Nanobody designs against an ester cyclase from Streptosporangiales

Target ester cyclase: MEKLQATAREFYTAIDSQDWNTVERLVTPDFVAQVSDSSPMELPAWRQQLEMFHQGFPDGHHIIDEYVIGANAVVTRCRFQGTHTGVFHEIAPTGRDVSAGVIHIDHFIDGKIARHLGQLNMLGMLSQLRATPERD

Starting nanobody, numbered sequentially rather than by an antibody scheme: DVQLQASGGGSVQAGGSLRLSCVASQNISSFPGLGWYRQVPGSQRERVALIAGGIIFYAGSVEGRFTISRDNAKNSIYLQMNNLKPEDSAVYYCRASKRGRYWGQGTQVTVSS

Predicted structure:
Amino acid sequence: MEKLQATAREFYTAIDSQDWNTVERLVTPDFVAQVSDSSPMELPAWRQQLEMFHQGFPDGHHIIDEYVIGANAVVTRCRFQGTHTGVFHEIAPTGRDVSAGVIHIDHFIDGKIARHLGQLNMLGMLSQLRATPERD
Amino acid sequence: DVQLQASGGGSVQAGGSLRLSCVASQNISSFPGLGWYRQVPGSQRERVALIAGGIIFYAGSVEGRFTISRDNAKNSIYLQMNNLKPEDSAVYYCRASKRGRYWGQGTQVTVSS
């Protein structure tokens, strides 16, 4: 129970740090990720998606607000936070802070993450980038 | 984690100037975002000025009056505030962002009519 939670925490820290050696150590060889309505992604394709987020939000990171621990799964309720200082989904940098809810389910096999499922509030995130510019 | 120490606040008459300073405990050249934010009681913190890569953002209300700058050798970020108005009164916070948001302690700016 605590071991799965610790592994999940390490996984999100590694993602936020772009520490791909650690990510590769924590996942199974046949790792699959699926975020929102995406097709299933193997690690290289998923890494490219995360790199696009990092391009838009170089300070992007996860705040984990809640863990729900199953026998072979960890659910994390997170906020993804960052500052829009690079191009993201063809939107030029706005300098705006974003905070978007994301829920993940990480399924484990033999202490390693085999499937990474996520649901990101992308509409909320994009709305924050397109909101009326801050006045003052 | 990085530690930030903000200073330079105080009381000033409208039309006056203040310069805020923020000293970081780490090399600031490695941070993608460096900025100043302010907060009036009961409101959210709002961006005043931000340096991100080669881009500088200002809040519309301070553009032309405030200038953000940095000195990498001194690990310091500055906010030069000219032609201050009563509505600029707030607690000012420096912020550094990388894989998290790191805030300095606030420094009070009070502008009298």
């Amino acid at each position: 129970m605590e071991k799965l939670q610790a592994t999940a925490r390490e996984f999100y820290t590694a993602i936020d740090s772009q520490d791909w050696n650690t990510v590769e150590r924590l996942v199974t060889p046949d790792f699959v990720a699926q975020v929102s309505d995406s097709s299933p992604m193997e690690l290289p394709a998923w890494r490219q998606q995360l790199e696009m987020f990092h391009q838009g939000f170089p300070d992007g990171h996860h705040i984990i607000d809640e863990y729900v621990i199953g026998a072979n799964a960890v659910v994390t309720r997170c906020r993804f936070q960052g500052t829009h200082t690079g191009v993201f989904h063809e939107i030029a940098p706005t300098g705006r802070d974003v905070s978007a809810g994301v829920i993940h389910i990480d399924h484990f096999i033999d202490g390693k993450i085999a499937r990474h499922l996520g649901q990101l509030n992308m509409l909320g995130m994009l709305s924050q980038l397109r909101a009326t510019p801050e006045r003052d | 984690d990085v530690q930030l120490q903000a200073s330079g606040g105080g009381s000033v008459q409208a039309g006056g100037s203040l310069r805020l300073s923020c000293v970081a405990s780490q090399n600031i050249s490695s941070f993608p975002g460096l900025g100043w934010y302010r907060q009036v009681p009961g409101s959210q913190r709002e961006r005043v000025a931000l340096i991100a890569g080669g881009i500088i953002f200002y809040a519309g209300s301070v553009e032309g009056r405030f200038t953000i700058s940095r000195d990498n050798a001194k690990n310091s970020i500055y906010l030069q505030m000219n032609n201050l108005k009563p509505e600029d009164s707030a607690v000012y916070y420096c912020r550094a962002s990388k894989r998290g948001r790191y805030w300095g302690q606030g420094t009070q700016v009070t502008v009298s009519s």

All structures and changes in binding were predicted, and none was measured.

The first step was Y58F+R101F, and the variant's predicted interaction gained greatly in strength over the starting design. In CDR3, R101 had packed against the target's Q81 and D97 and hydrogen-bonded to the backbone of G82 and V98. F101 gave up those bonds and lay against the target's H61, Q81, G82 and D97, which suggested that this patch suited a flat, nonpolar ring. Position 58 in CDR2 made no steady contact with either side chain, so R101F was the likelier cause, though it was not tested alone. Both replacements were kept.

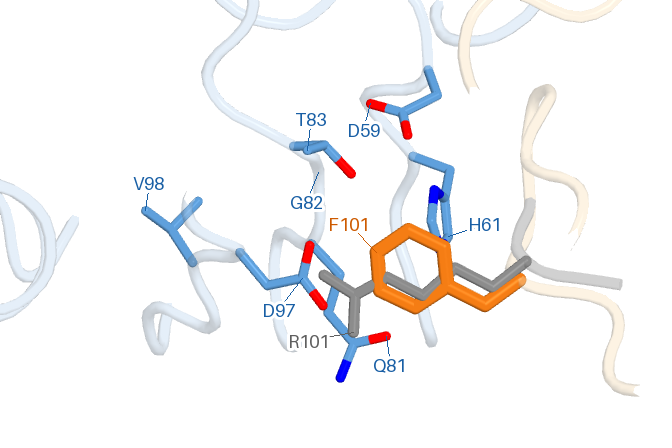
R101F near the target's H61, Q81, G82 and D97, with the old side chain in gray, the new one in orange and target residues in blue. In every panel, a dashed line is a polar contact in that particular model; the text goes by what most predictions agree on, which may be fewer bonds.

With F57V+G100V, predicted affinity came out far behind the best design so far. F57 in CDR2 had covered the target's P93, T94 and G95, and the backbone of G100 in CDR3 had hydrogen-bonded to the target's H61. The variant could not be placed reliably. Valine may have been too short at 57 or too bulky at 100, and the pair was dropped.

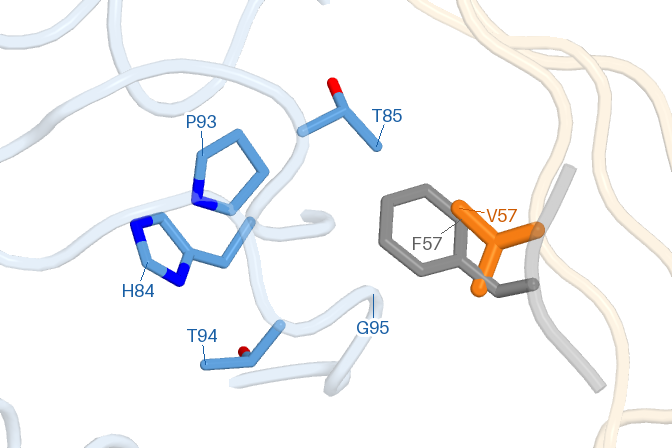
F57V beside the target's P93, T94 and G95.

R95T+G100S probably left the binder holding the target far less tightly, and it too was discarded. R95 in CDR3 had made a hydrogen bond to the target's T83 and a salt bridge with its D97. No dependable pose emerged, but threonine has neither the charge nor the reach of arginine. Serine might also have disturbed the backbone bond from position 100.

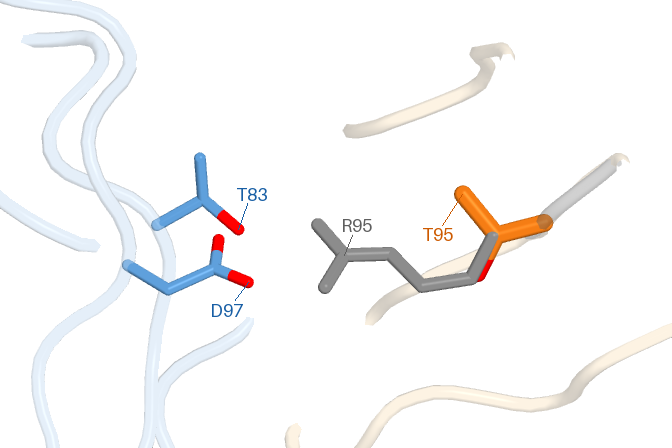
R95T, laid onto the earlier design's pose, with the target's T83 and D97.

For I55K+G100A, the model expected binding to rise. In CDR2, I55 had only grazed the target's T85 and P93, whereas K55 packed against P93, plausibly using the long hydrocarbon part of its side chain. A100 lost the backbone bond to the target's H61 and kept just a light touch there. Elsewhere, the binder's framework Y37 gained a hydrogen bond to the target's D97. This variant became the best design so far.

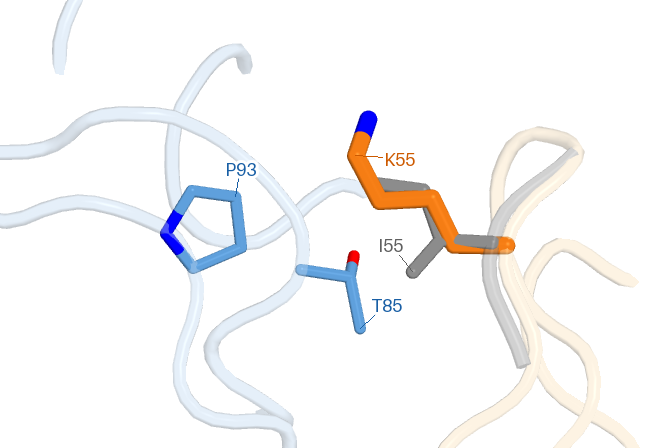
I55K next to the target's T85 and P93.

With L50E+K55V, computed binding came out much weaker than for the best design so far, and the complex had no trustworthy arrangement. L50 in CDR2 had rested on the target's G95. Glycine offers no side chain to pair with a charge, so a glutamate there may have been costly to bury. Valine at 55 may also have fallen short of the target's P93. Neither replacement was kept.

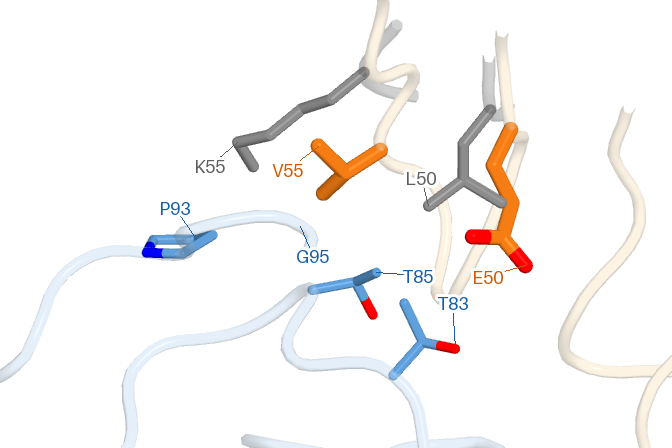
L50E+K55V with the target's T83, T85, P93 and G95.

The modelled interaction of the A52L+R99K variant lost much of its strength, and the pair was set aside. The small A52 in CDR2 had sat against the target's T85, while R99 in CDR3 had packed on and hydrogen-bonded to the target's helical S17. With the pose uncertain, the cause remained open. Leucine may have crowded T85, or lysine may have been a poor substitute for arginine's broad, bond-donating tip.

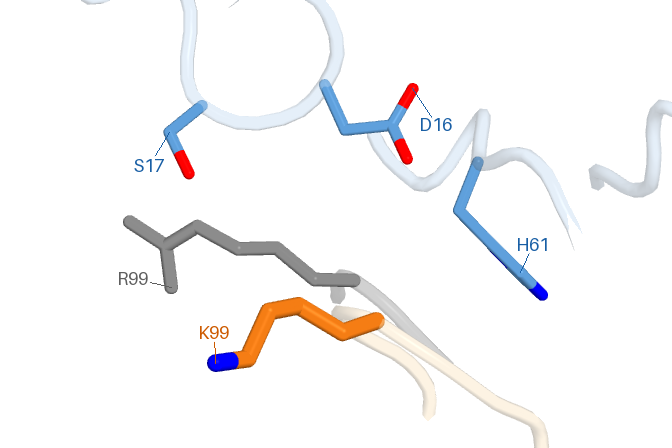
R99K near the target's D16, S17 and H61.

The predicted affinity of L50D+S97N also fell far behind the best design so far, which stayed unchanged. S97 in CDR3 had nestled against the target's D59 and hydrogen-bonded to it. The variant gave no reliable pose. A second acid at binder position 50 strengthened the suspicion that negative charge was unwelcome over the target's G95, although the larger asparagine could have contributed.

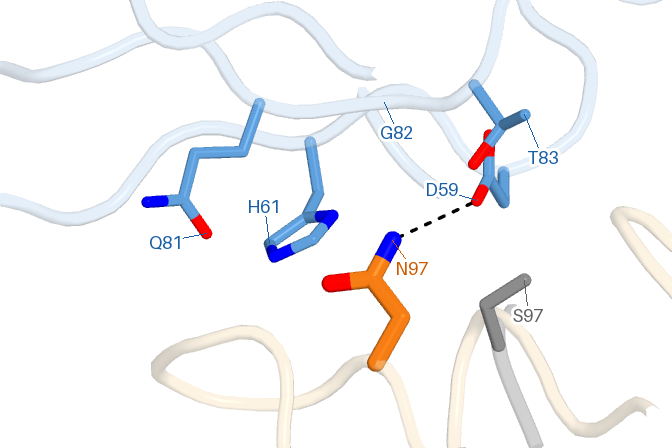
S97N with the target's D59, H61 and T83.

A52D+R99N probably made the binder grip the target much less tightly, and was not carried forward. Again the binding geometry was uncertain. Aspartate put a larger, charged group where alanine had fitted against the target's T85, and asparagine was probably too short to reach the target's S17 as arginine had. Either could have explained the loss.

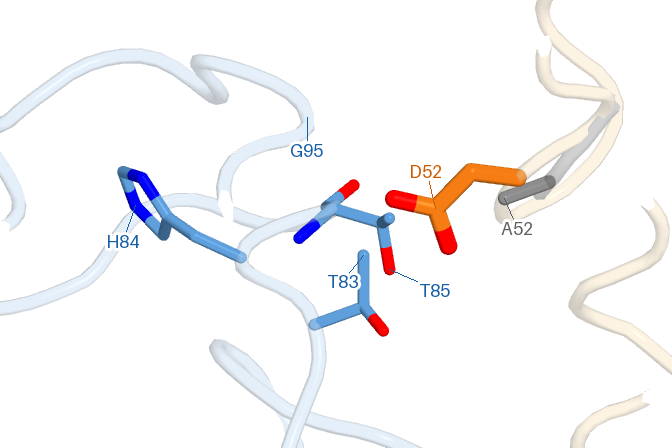
A52D, laid onto the earlier design's pose, near the target's T83, H84 and T85.

For S97N+F101R, the model expected binding to fall sharply. N97 kept its contacts with the target's D59 and added a hydrogen bond to T83. The restored R101 again bonded to the backbone of the target's G82 and V98 but lacked the ring's packing on H61 and G82. The binder's R99 gained a backbone bond to the target's H61, while Y37 lost its bond to the target's D97. Extra hydrogen bonds therefore did not guarantee a better result. Together with the first step, this pointed toward phenylalanine at 101, and the variant was dropped.

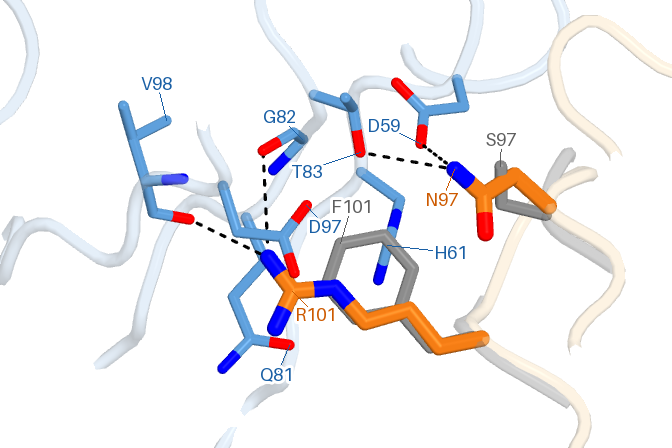
S97N+F101R with the target's D59, H61, Q81, G82, T83 and D97.

With G33V+K98R, predicted binding came out stronger than for the best design so far. G33 in CDR1 had made no steady contact, but V33 packed against the target's D59 and T83, apparently filling unused space. Position 98 in CDR3 only skimmed the target's loop from P58 to G60 as either lysine or arginine, and F101 lost its packing on the target's D97. The valine seemed the likelier source of the gain, and both replacements were adopted.

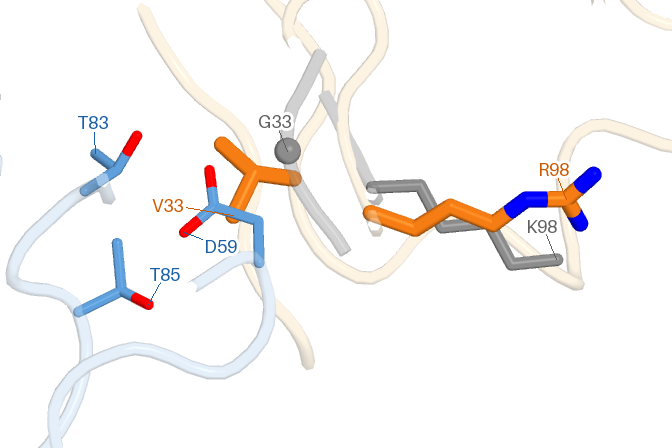
G33V+K98R, shown with the target's D59, T83 and T85.

The predicted interaction of R95K+R99G lost a great deal of strength against that new design. K95 preserved both the hydrogen bond to the target's T83 and the salt bridge with D97, and F101 regained its packing on D97. G99, however, gave up the packing on the target's D16 and S17 and the bond to S17, merely brushing D59 and H61. Losing the reach to that helix was the more visible explanation, though a cost from lysine could not be excluded. Both arginines stayed.

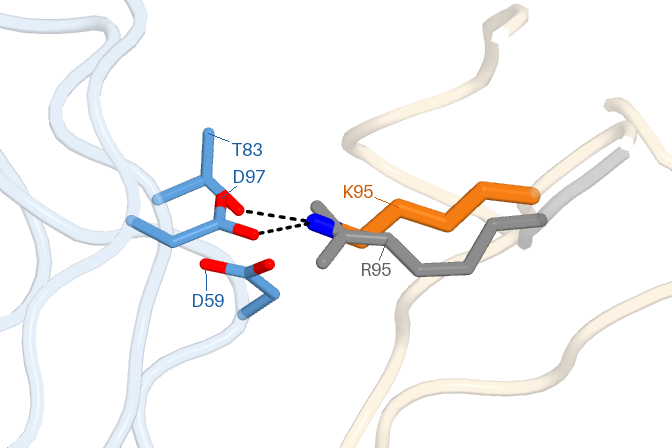
R95K with the target's D59, T83 and D97.

With R95Y+A100S, computed affinity came out far behind, and no credible pose was found. Tyrosine could not reproduce the salt bridge from binder R95 to the target's D97, and its ring may have fitted poorly. A100 had made only slight contact with the target's H61, but serine there had now appeared in two large losses, each time alongside a replacement of R95. The pair was discarded.

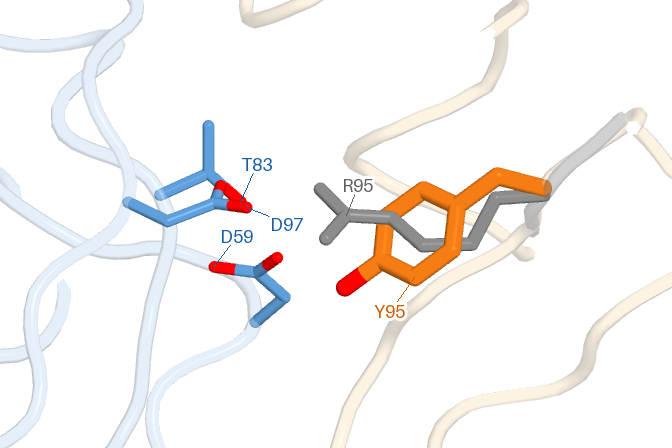
R95Y, laid onto the earlier design's pose, near the target's D59, T83 and D97.

L50V+S97G probably left the binder holding the target about as tightly as before. V50 only lightly touched the target's T83, T85 and G95, and G97 lost the hydrogen bond to the target's D59. Meanwhile, the binder's Y37 gained packing on the target's D97 and K55 bonded to the backbone of the target's T85, perhaps in compensation. A smaller nonpolar residue at 50 and the loss of the serine thus seemed tolerable together, but the best design so far was retained.

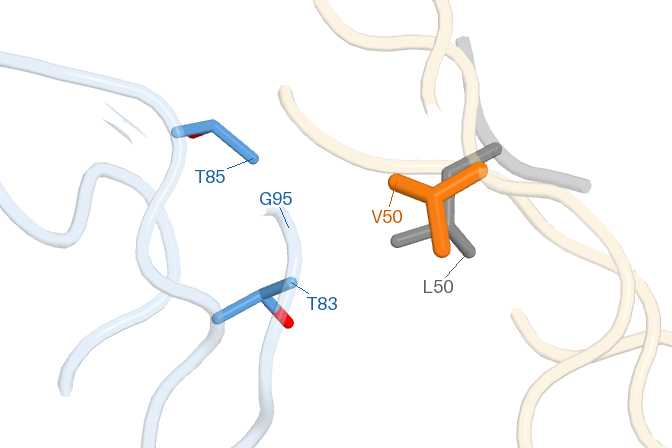
L50V beside the target's T83, T85 and G95.

For P32N+F57S, the model expected binding to drop steeply. In CDR1, N32 packed on the target's P58 and D59 as proline had. S57, however, lost all of the ring's contacts with the target's T85, P93, T94 and G95. The pose shifted, the binder's framework R47 lost its bond to the backbone of the target's G95, and K55 came off P93. This suggested that F57 held that side of the interface in place, and the variant was dropped.

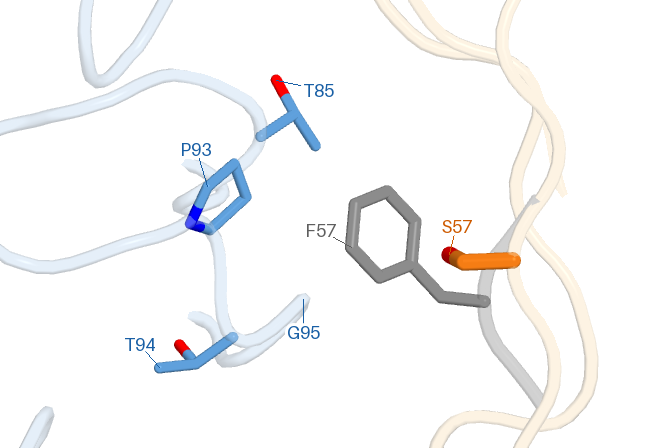
F57S with the target's T85, P93, T94 and G95.

With R98K+A100G, predicted binding came out about equal to the best design so far, which was kept. K98 still skimmed the target's P58, D59 and G60, and G100 lightly touched D59 and H61. Since undoing these two earlier replacements made little difference, their original partners, G33V and I55K, probably accounted for the gains in those steps.

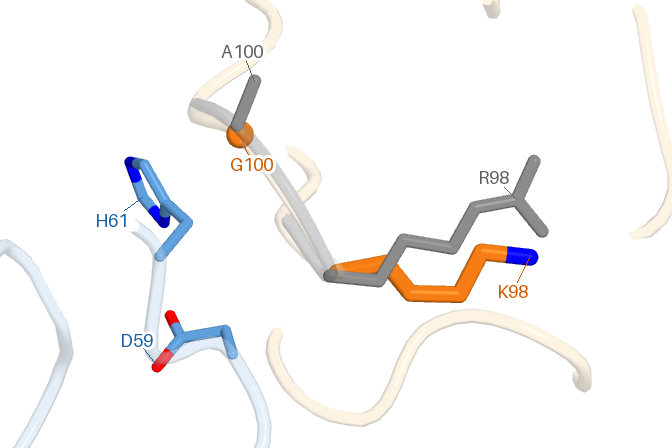
R98K+A100G near the target's D59 and H61.

The best design overall carried G33V+I55K+Y58F+K98R+G100A+R101F. It was predicted to bind far better than the starting nanobody, with a confidently modelled interface.

Final nanobody: DVQLQASGGGSVQAGGSLRLSCVASQNISSFPVLGWYRQVPGSQRERVALIAGGKIFFAGSVEGRFTISRDNAKNSIYLQMNNLKPEDSAVYYCRASRRAFYWGQGTQVTVSS

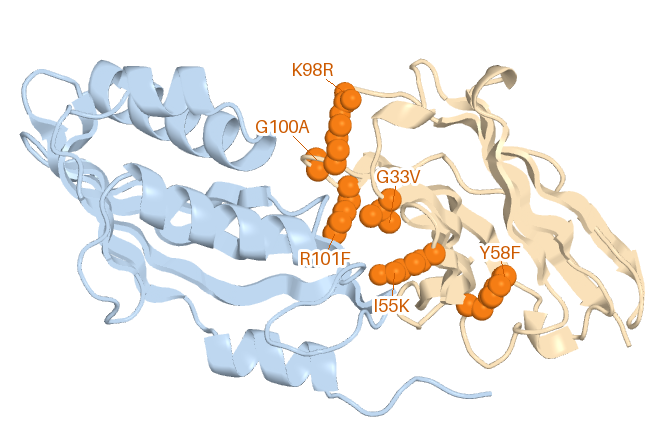
The final complex, with the target in pale blue, the binder in pale orange and the side chains that differ from the start as orange spheres.

Although replacements were only tested in pairs, the predictions favored two aromatic anchors on the binder: F57 over the target's T85 and P93 to G95, and F101 against its H61, Q81 and G82. They also favored arginine at 95, facing the target's T83 and D97, and at 99, reaching its D16 and S17. Valine at 33 and lysine at 55 appeared to add useful packing on the target's D59 and T83 and on its P93, respectively. The binder's P32 packed on the target's P58 and D59, while the unvaried Y37 and R47 supplied hydrogen bonds to the target's D97 and the backbone of T94 and G95.

Elsewhere on the binder, the predictions favored leucine or valine at 50, alanine at 52, serine or glycine at 97, and glycine or alanine at 100, with either lysine or arginine at 98. They argued against acids at 50 or 52, larger side chains at 52, 97 or 100, small ones at 57, and giving up either key arginine or F101. The binder's E46 remained close to the like-charged E134 of the target, and whether relieving that would help was never tested.